How do you get a protein to hold on to a surface that is greasy in one spot and charged in the next? Our target, a HIRAN domain-containing protein from Microbacteriaceae, offers tyrosine, valine and methionine side chains interspersed with acids and bases. A binder has to cover the nonpolar parts while finding partners for the polar groups it takes away from water.

Here is the target: MVKVETVDYSQLRVRDLTHLPAKRLRIRGSYAYLTSNSREMYGATEYLLIREPRNRHDASAIAIYGRQRKVGYVSAAKAASMAPLLDEFTDCDGFVVKGASTSDTSIRLWVDLPSLPELRAYVKRNT

And here is our starting binder, a nanobody: QVQLQESGGGLVQAGGSLRLSCAASGNTRNIFGMGWYRQAPGKEREFVAAIIGDGSTNYADSVKGRFTISRDNAKNTVYLQMNSLKPEDTAVYYCASTLSDYWGQGTQVTVSS

Co-folded model of the target and the binder:
């Protein structure tokens, strides 16, 4: 049984981060949201990051969506450092990043997250 | 409101080629990437190829080396060049945005042996 949590992309203001230097990190918790076949449908190339400041387990939580369906989270450690920087932007609801999988037969999904120095510089230039 | 319209499907013999087109119209400001998905009878819809906002491409393993995705930004149109077609490529091919849930109506591709 997998969870289905969705977001209506048409109502979001999004900021494109795909051009920033990035590190590829594994999406956490994807087992709760995907089977291997669902990976092909929900986010093989681009993902949307959405902050969840009211997440009862982690106020720094950053949810990851593929094709408007949640596919997991940024790791808690990375989210703790990224969330304050993303929160500096008051003009958007989400952030676009690149992603990939390591195999067509795996639910392992990867997301390219900007390195902290690059994200810090980007925030300074754009706020 | 975004509309996606596929074209270019048809019947082709194995080993042949087809070029699919997907034109996007309407409010396209939040379309960063577009891709192709396919569904054969009795099977789940599966990813084929995508091209995203920075021009990066990605392909399913089953089509790498045979299919090429490309984009014409001036026309808001994405193309899928399909070469060396096999009977197992027979499916309805759907164009879709990569981030949102906008889908075309689909175009049939039939590859005869």
């Amino acid at each position: 049984m997998v969870k289905v949590e969705t977001v209506d992309y048409s109502q979001l203001r999004v900021r494109d981060l795909t051009h920033l230097p990035a590190k590829r990190l594994r999406i956490r918790g994807s087992y709760a949201y995907l089977t291997s076949n669902s990976r092909e449908m929900y986010g093989a190339t681009e993902y949307l990051l959405i902050r969840e400041p009211r997440n009862r387990h982690d106020a720094s939580a950053i949810a990851i969506y593929g094709r408007q369906r949640k596919v997991g989270y940024v790791s808690a450690a990375k989210a703790a450092s990224m969330a304050p920087l993303l929160d500096e932007f008051t003009d958007c609801d989400g952030f676009v990043v690149k992603g990939a999988s390591t195999s067509d037969t795996s639910i392992r999904l990867w997301v390219d997250l900007p390195s902290l120095p690059e994200l810090r510089a980007y925030v300074k230039r754009n706020t | 409101q975004v509309q996606l319209q596929e074209s270019g499907g048809g019947l082709v013999q194995a080993g042949g080629s087809l070029r699919l087109s997907c034109a996007a119209s309407g409010n396209t400001r939040n379309i960063f990437g577009m891709g192709w998905y396919r569904q054969a009878p009795g099977k789940e819809r599966e990813f084929v190829a995508a091209i995203i906002g920075d021009g990066s491409t990605n392909y399913a393993d089953s089509v790498k080396g045979r299919f090429t995705i490309s984009r014409d930004n001036a026309k808001n149109t994405v193309y899928l060049q399909m070469n060396s077609l096999k009977p197992e490529d027979t499916a309805v091919y759907y164009c879709a945005s990569t981030l949102s849930d906008y889908w075309g109506q689909g175009t049939q591709v039939t590859v005869s042996s």

Every structure and outcome I describe is computed, not measured. Residues are numbered sequentially along each chain, with no antibody scheme. Each trial makes one replacement in the binder and is compared with the working design, the best we have at that point.

We begin in CDR1. For N30→A, predicted binding to the target holds about steady. The asparagine rests against the target's Y9 and hydrogen-bonds with the backbone there and at L12, whereas alanine only grazes Y9. Those contacts seem dispensable, but nothing is gained, so we keep N30.

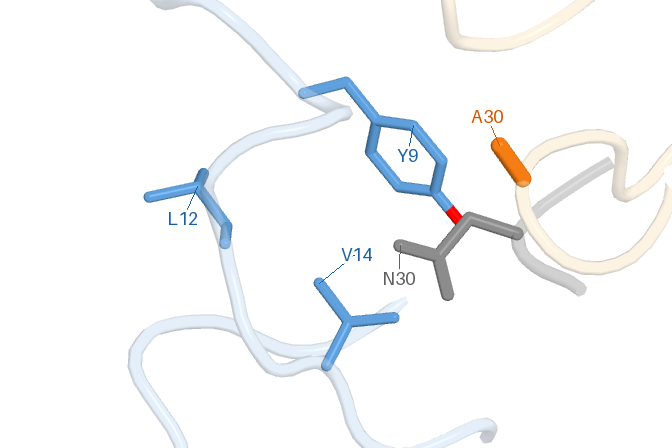
N30→A near the target's Y9, L12 and V14, with the old side chain gray, the new one orange and target residues blue. These views use one predicted model apiece and draw its polar contacts as dashes; the discussion ignores those that don't recur across predictions.

If I had to sum up the prediction for D54→W, in CDR2, I'd say much worse. The aspartate forms a salt bridge with the target's K98. Tryptophan gives up the charge and adds considerable bulk, either of which could matter, and the model no longer finds a reliable way to dock the binder.

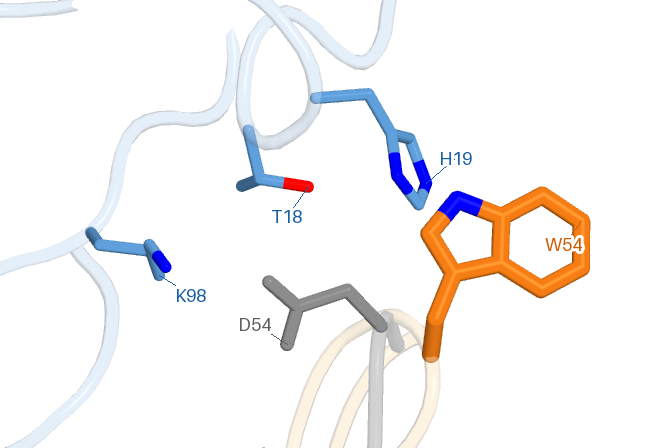
D54→W laid onto the earlier pose, with the target's T18, H19 and K98.

The L99→T variant, in CDR3, is expected to bind less tightly than the working design. Leucine nestles among the target's Y9, E46, Y47 and V96, while its backbone pairs with that of Q68. With threonine, the docking is uncertain. Presumably a shorter, more polar side chain fills this largely nonpolar spot poorly.

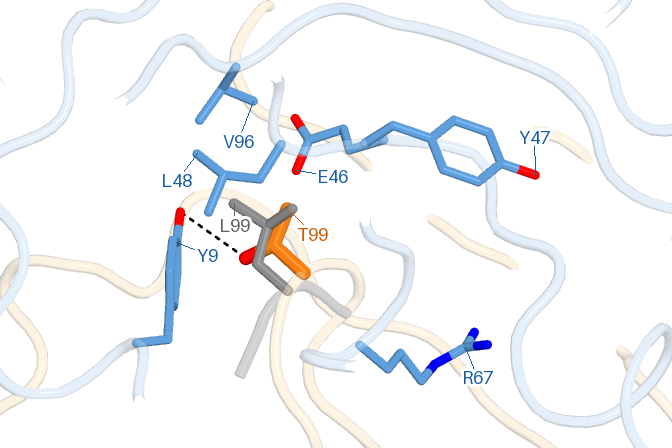
L99→T among the target's Y9, E46, Y47, L48, R67 and V96.

Predicted binding after G33→E, in CDR1: sharply reduced. The glycine's backbone hydrogen-bonds to the target's E46, and the variant has no dependable binding mode. We are putting a side chain where there was none, and an acid beside an acid, so crowding and repulsion are both plausible.

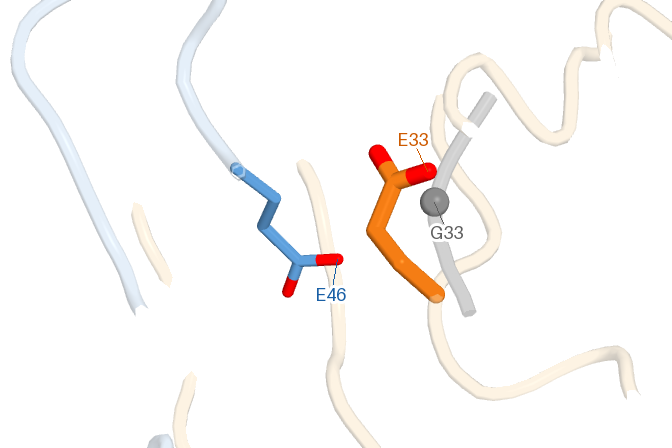
G33→E beside the target's E46.

For N58→S, in CDR2, computed binding is roughly level. Asparagine lies against the target's T45, and the shorter serine hardly reaches it. That contact appears to contribute little, and the working design stays as it is.

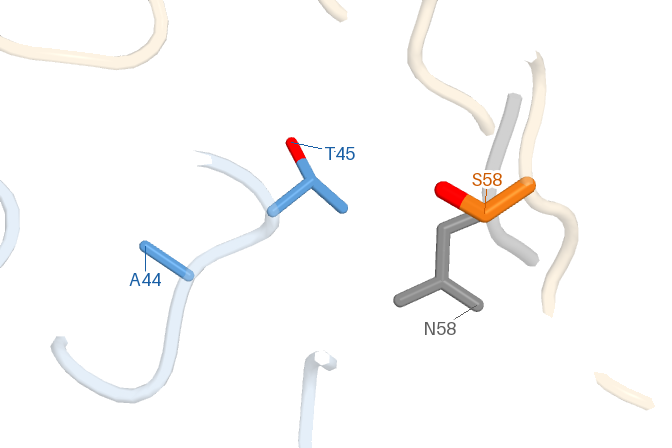
N58→S near the target's A44 and T45.

My verdict on D54→T, going by the prediction, is far worse. Again the aspartate that pairs with the target's K98 is gone, and again the binder cannot be placed with confidence. Threonine is small, so bulk cannot explain both results at this position. What it shares with tryptophan is the missing negative charge.

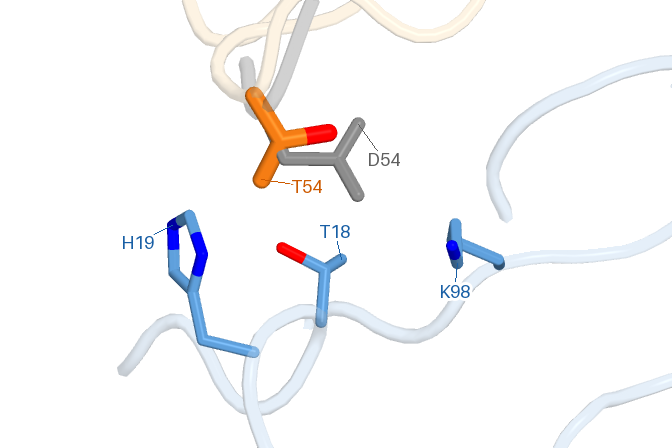
D54→T laid onto the earlier pose, with the target's T18, H19 and K98.

The D101→K variant, in CDR3, should bind far more weakly than the working design, the model says. The aspartate makes a salt bridge with the target's R67 and leans on Q68. Lysine yields no trustworthy complex, probably because attraction to the arginine has become repulsion.

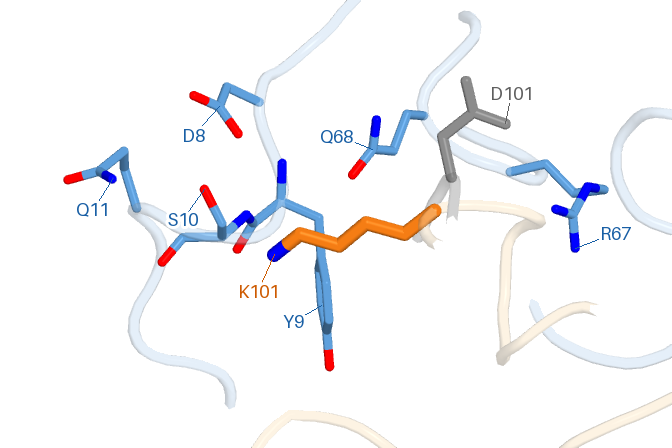
D101→K laid onto the earlier pose, near the target's Y9, R67 and Q68.

Modelled binding after S97→Y, also in CDR3: essentially unchanged. Serine and tyrosine both hydrogen-bond to the target's R67 through the backbone, which may be why so large a side chain is tolerated. The ring adds no contact, and the binder's S100 slips off the target's Y9. We keep serine.

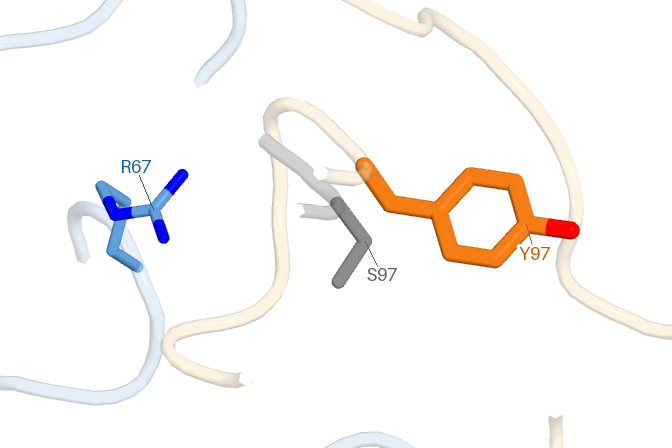
S97→Y beside the target's R67.

For S56→G, in CDR2, predicted binding is lower. Serine only brushes the target's K98, and glycine has no lasting contact at all. So faint a touch hardly explains the drop, though glycine may also loosen the loop that presents the binder's D54.

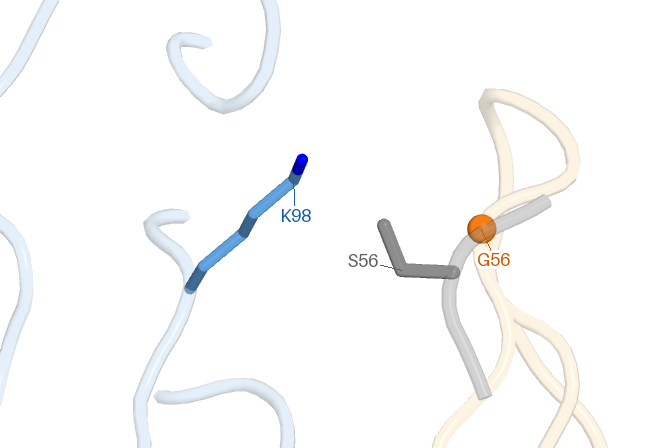
S56→G near the target's K98.

Now I52→N, in the same loop, and my word for this prediction is better. Isoleucine presses against the target's T45, E46 and K98, all polar or charged. Asparagine stays against T45 and E46, lets go of K98 and adds a hydrogen bond to T45. An amide seems to suit these neighbours better than a hydrocarbon does, and N52 enters the working design.

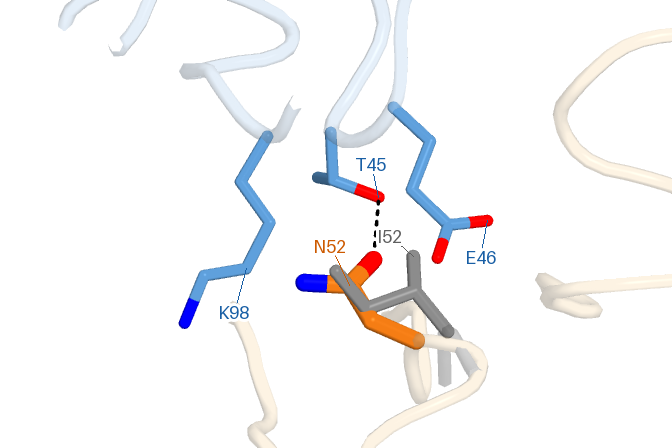
I52→N with the target's T45, E46 and K98.

The S56→R variant is predicted to bind much less tightly than this new working design. In place of serine's light touch on the target's K98, we get no convincing docked structure. A long, positive side chain could repel that lysine or disturb its salt bridge. With the glycine result, this suggests that a small polar residue fits here.

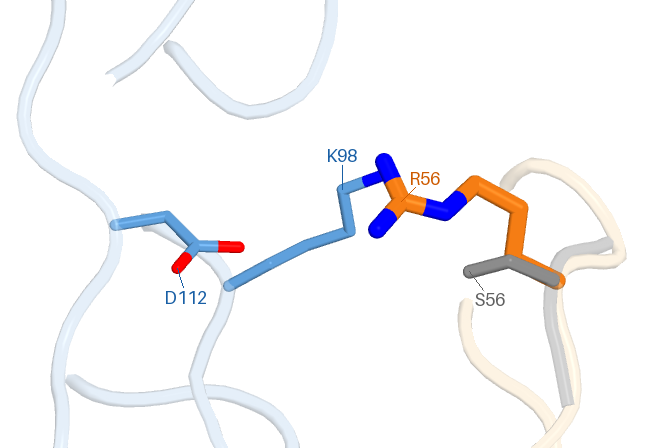
S56→R laid onto the earlier pose, with the target's K98 and D112.

Computed binding after G33→Y, back in CDR1: greatly reduced. Tyrosine does find partners, lying against the target's V14 and V96 and hydrogen-bonding to D16. But the binder now sits differently, and the glycine's backbone bond to the target's E46 is gone. Notice that a residue can gain contacts while the design as a whole loses.

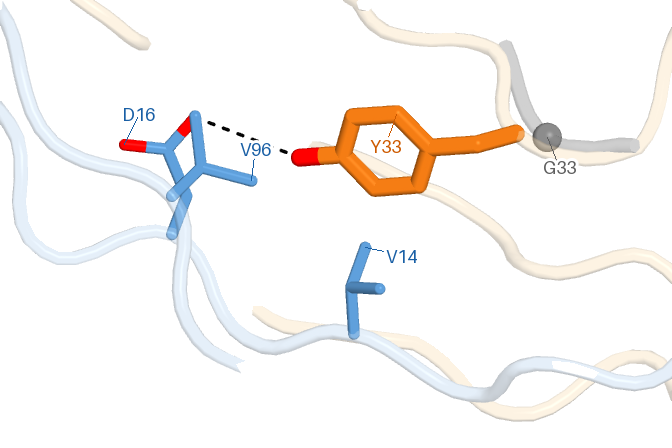
G33→Y with the old binder laid onto the new pose, near the target's V14, D16 and V96.

For Y102→P, at the end of CDR3, predicted binding is far lower. Tyrosine just skims the target's S10, and proline just skims Q68, so the contacts tell us little. My guess is that proline, with its constrained backbone and missing amide hydrogen, distorts the loop.

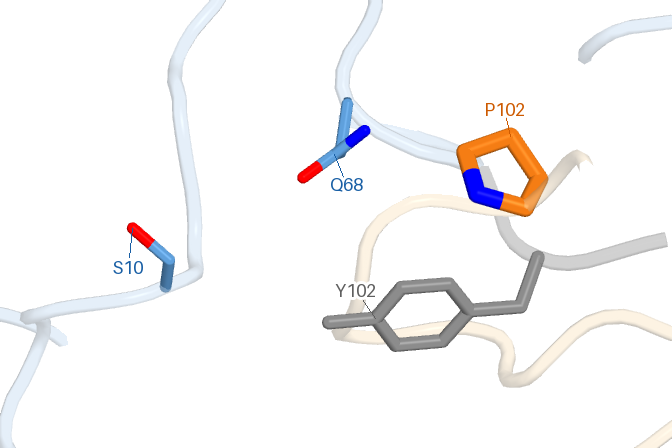
Y102→P near the target's S10 and Q68.

Asked to sum up G33→M, I'd call the forecast much worse. Where glycine bonds to the target's E46, methionine leaves the binder without a settled position. Acidic, aromatic and flexible nonpolar side chains have now all fared badly here. The simplest reading is that this close approach to the target leaves no room for them.

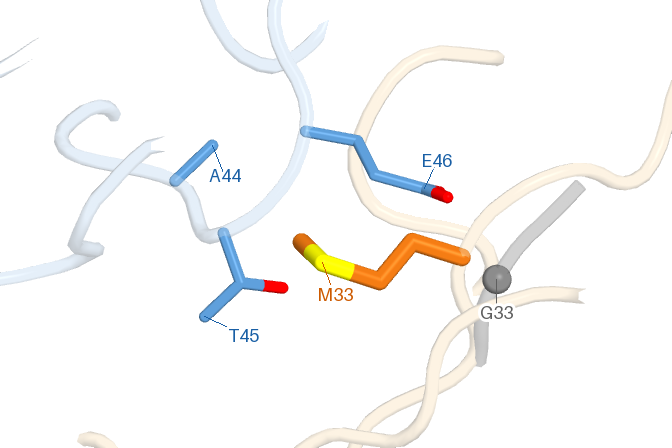
G33→M laid onto the earlier pose, with the target's A44, T45 and E46.

The S100→R variant, in CDR3, is expected to bind more tightly than the working design. Like serine, arginine lies against the target's Y9, and it adds a hydrogen bond to Q68. Its long chain and flat, charged tip are plausibly good company for an aromatic ring. Elsewhere, the binder's F32 gains contact with the target's E46, while the binder's N30 loses its backbone bond to Y9. We carry R100 forward.

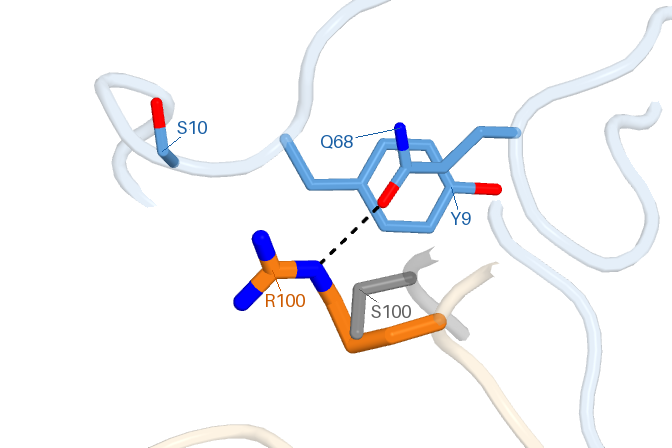
S100→R with the target's Y9, S10 and Q68.

Predicted binding after T98→H, in that same loop: much reduced. Threonine sits against the target's E46 and hydrogen-bonds to it. Histidine can donate a hydrogen bond too, yet no reliable complex emerges, so I suspect the ring is too large or points its donor the wrong way.

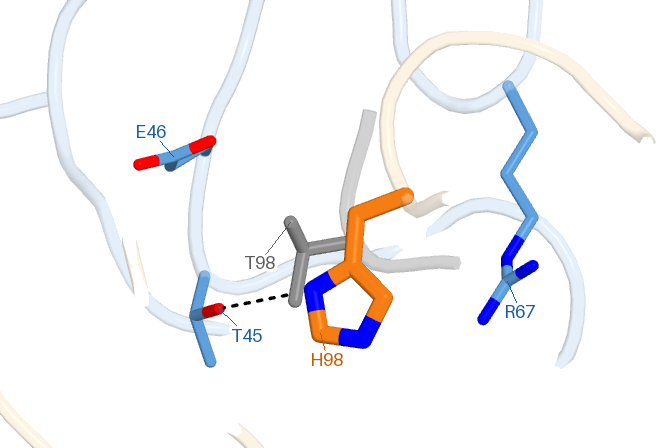
T98→H near the target's T45, E46 and R67.

For Y102→Q, computed binding is far higher. Neither residue keeps up any contact with the target, so direct contacts cannot explain this. Elsewhere, the binder's N30 regains its backbone bond and close fit with the target's Y9, the binder's R45 settles against the target's M41, and R100 loses its bond to the target's Q68. Given the proline result, this position may act through the shape of CDR3. Q102 joins the working design.

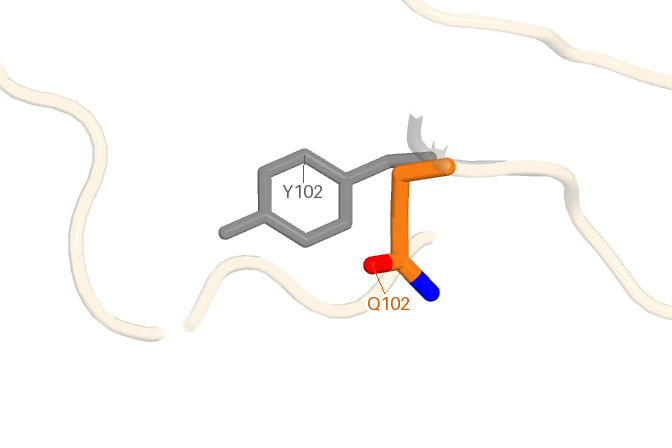
Y102→Q, with no target residue close enough to be drawn.

And N52→L, in CDR2? In brief, the prediction is far worse. Leucine touches the target's T45, E46 and K98, much as isoleucine did, but lacks asparagine's hydrogen bond to T45. The binder's N30 and F32 rearrange or add contacts, while its Y37 loses a bond to the backbone of the target's G43 and its R45 leaves M41. Both hydrocarbons trail asparagine, which points to the value of that polar link.

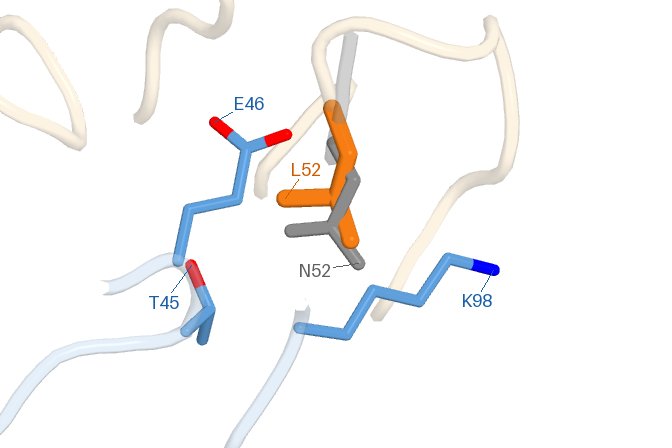
N52→L with the target's T45, E46 and K98.

The best design overall therefore carries I52→N, S100→R and Y102→Q. Its predicted binding is far better than that of our starting nanobody, and its interface is modelled with confidence.

Here is its sequence: QVQLQESGGGLVQAGGSLRLSCAASGNTRNIFGMGWYRQAPGKEREFVAAINGDGSTNYADSVKGRFTISRDNAKNTVYLQMNSLKPEDTAVYYCASTLRDQWGQGTQVTVSS

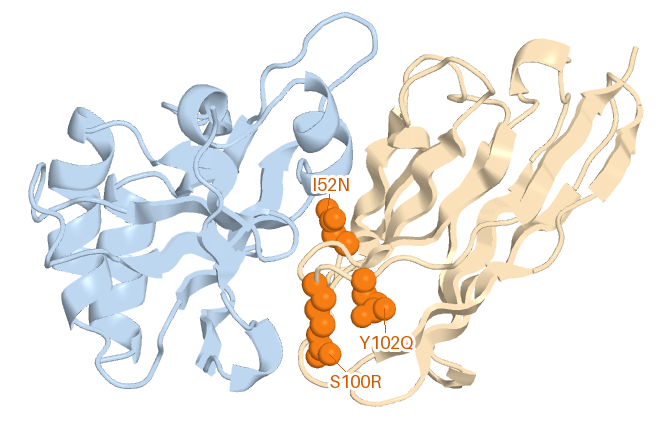
The final complex, with the target pale blue, the binder pale orange and the side chains that differ from the start as orange spheres.

So what does this target want? The predictions favor a binder that gathers closely around the target's T45 and E46, with glycine at 33, a compact hydroxyl-bearing threonine at 98 and a hydrogen-bonding asparagine at 52. They favor an acid at 54 and a small polar serine at 56, both facing the target's K98. In CDR3, they favor leucine at 99 for the spot lined by the target's Y9, Y47 and V96, and arginine at 100 against Y9. Aspartate is preferred to lysine at 101, near the target's R67, although the final model shows contact there without the salt bridge. Glutamine does best at 102, apparently indirectly.

The binder's F32 and its framework residues Y37, F47 and W103 also lie against the target, but they are untested, while positions 30, 58 and 97 tolerate the replacements we tried. The predictions argue against large side chains at 33, a ring at 98, a hydrocarbon at 52, a shorter polar residue at 99, glycine at 56 and proline at 102. They also warn against removing the acid that faces the target's K98, or setting a positive charge against that lysine or against its R67.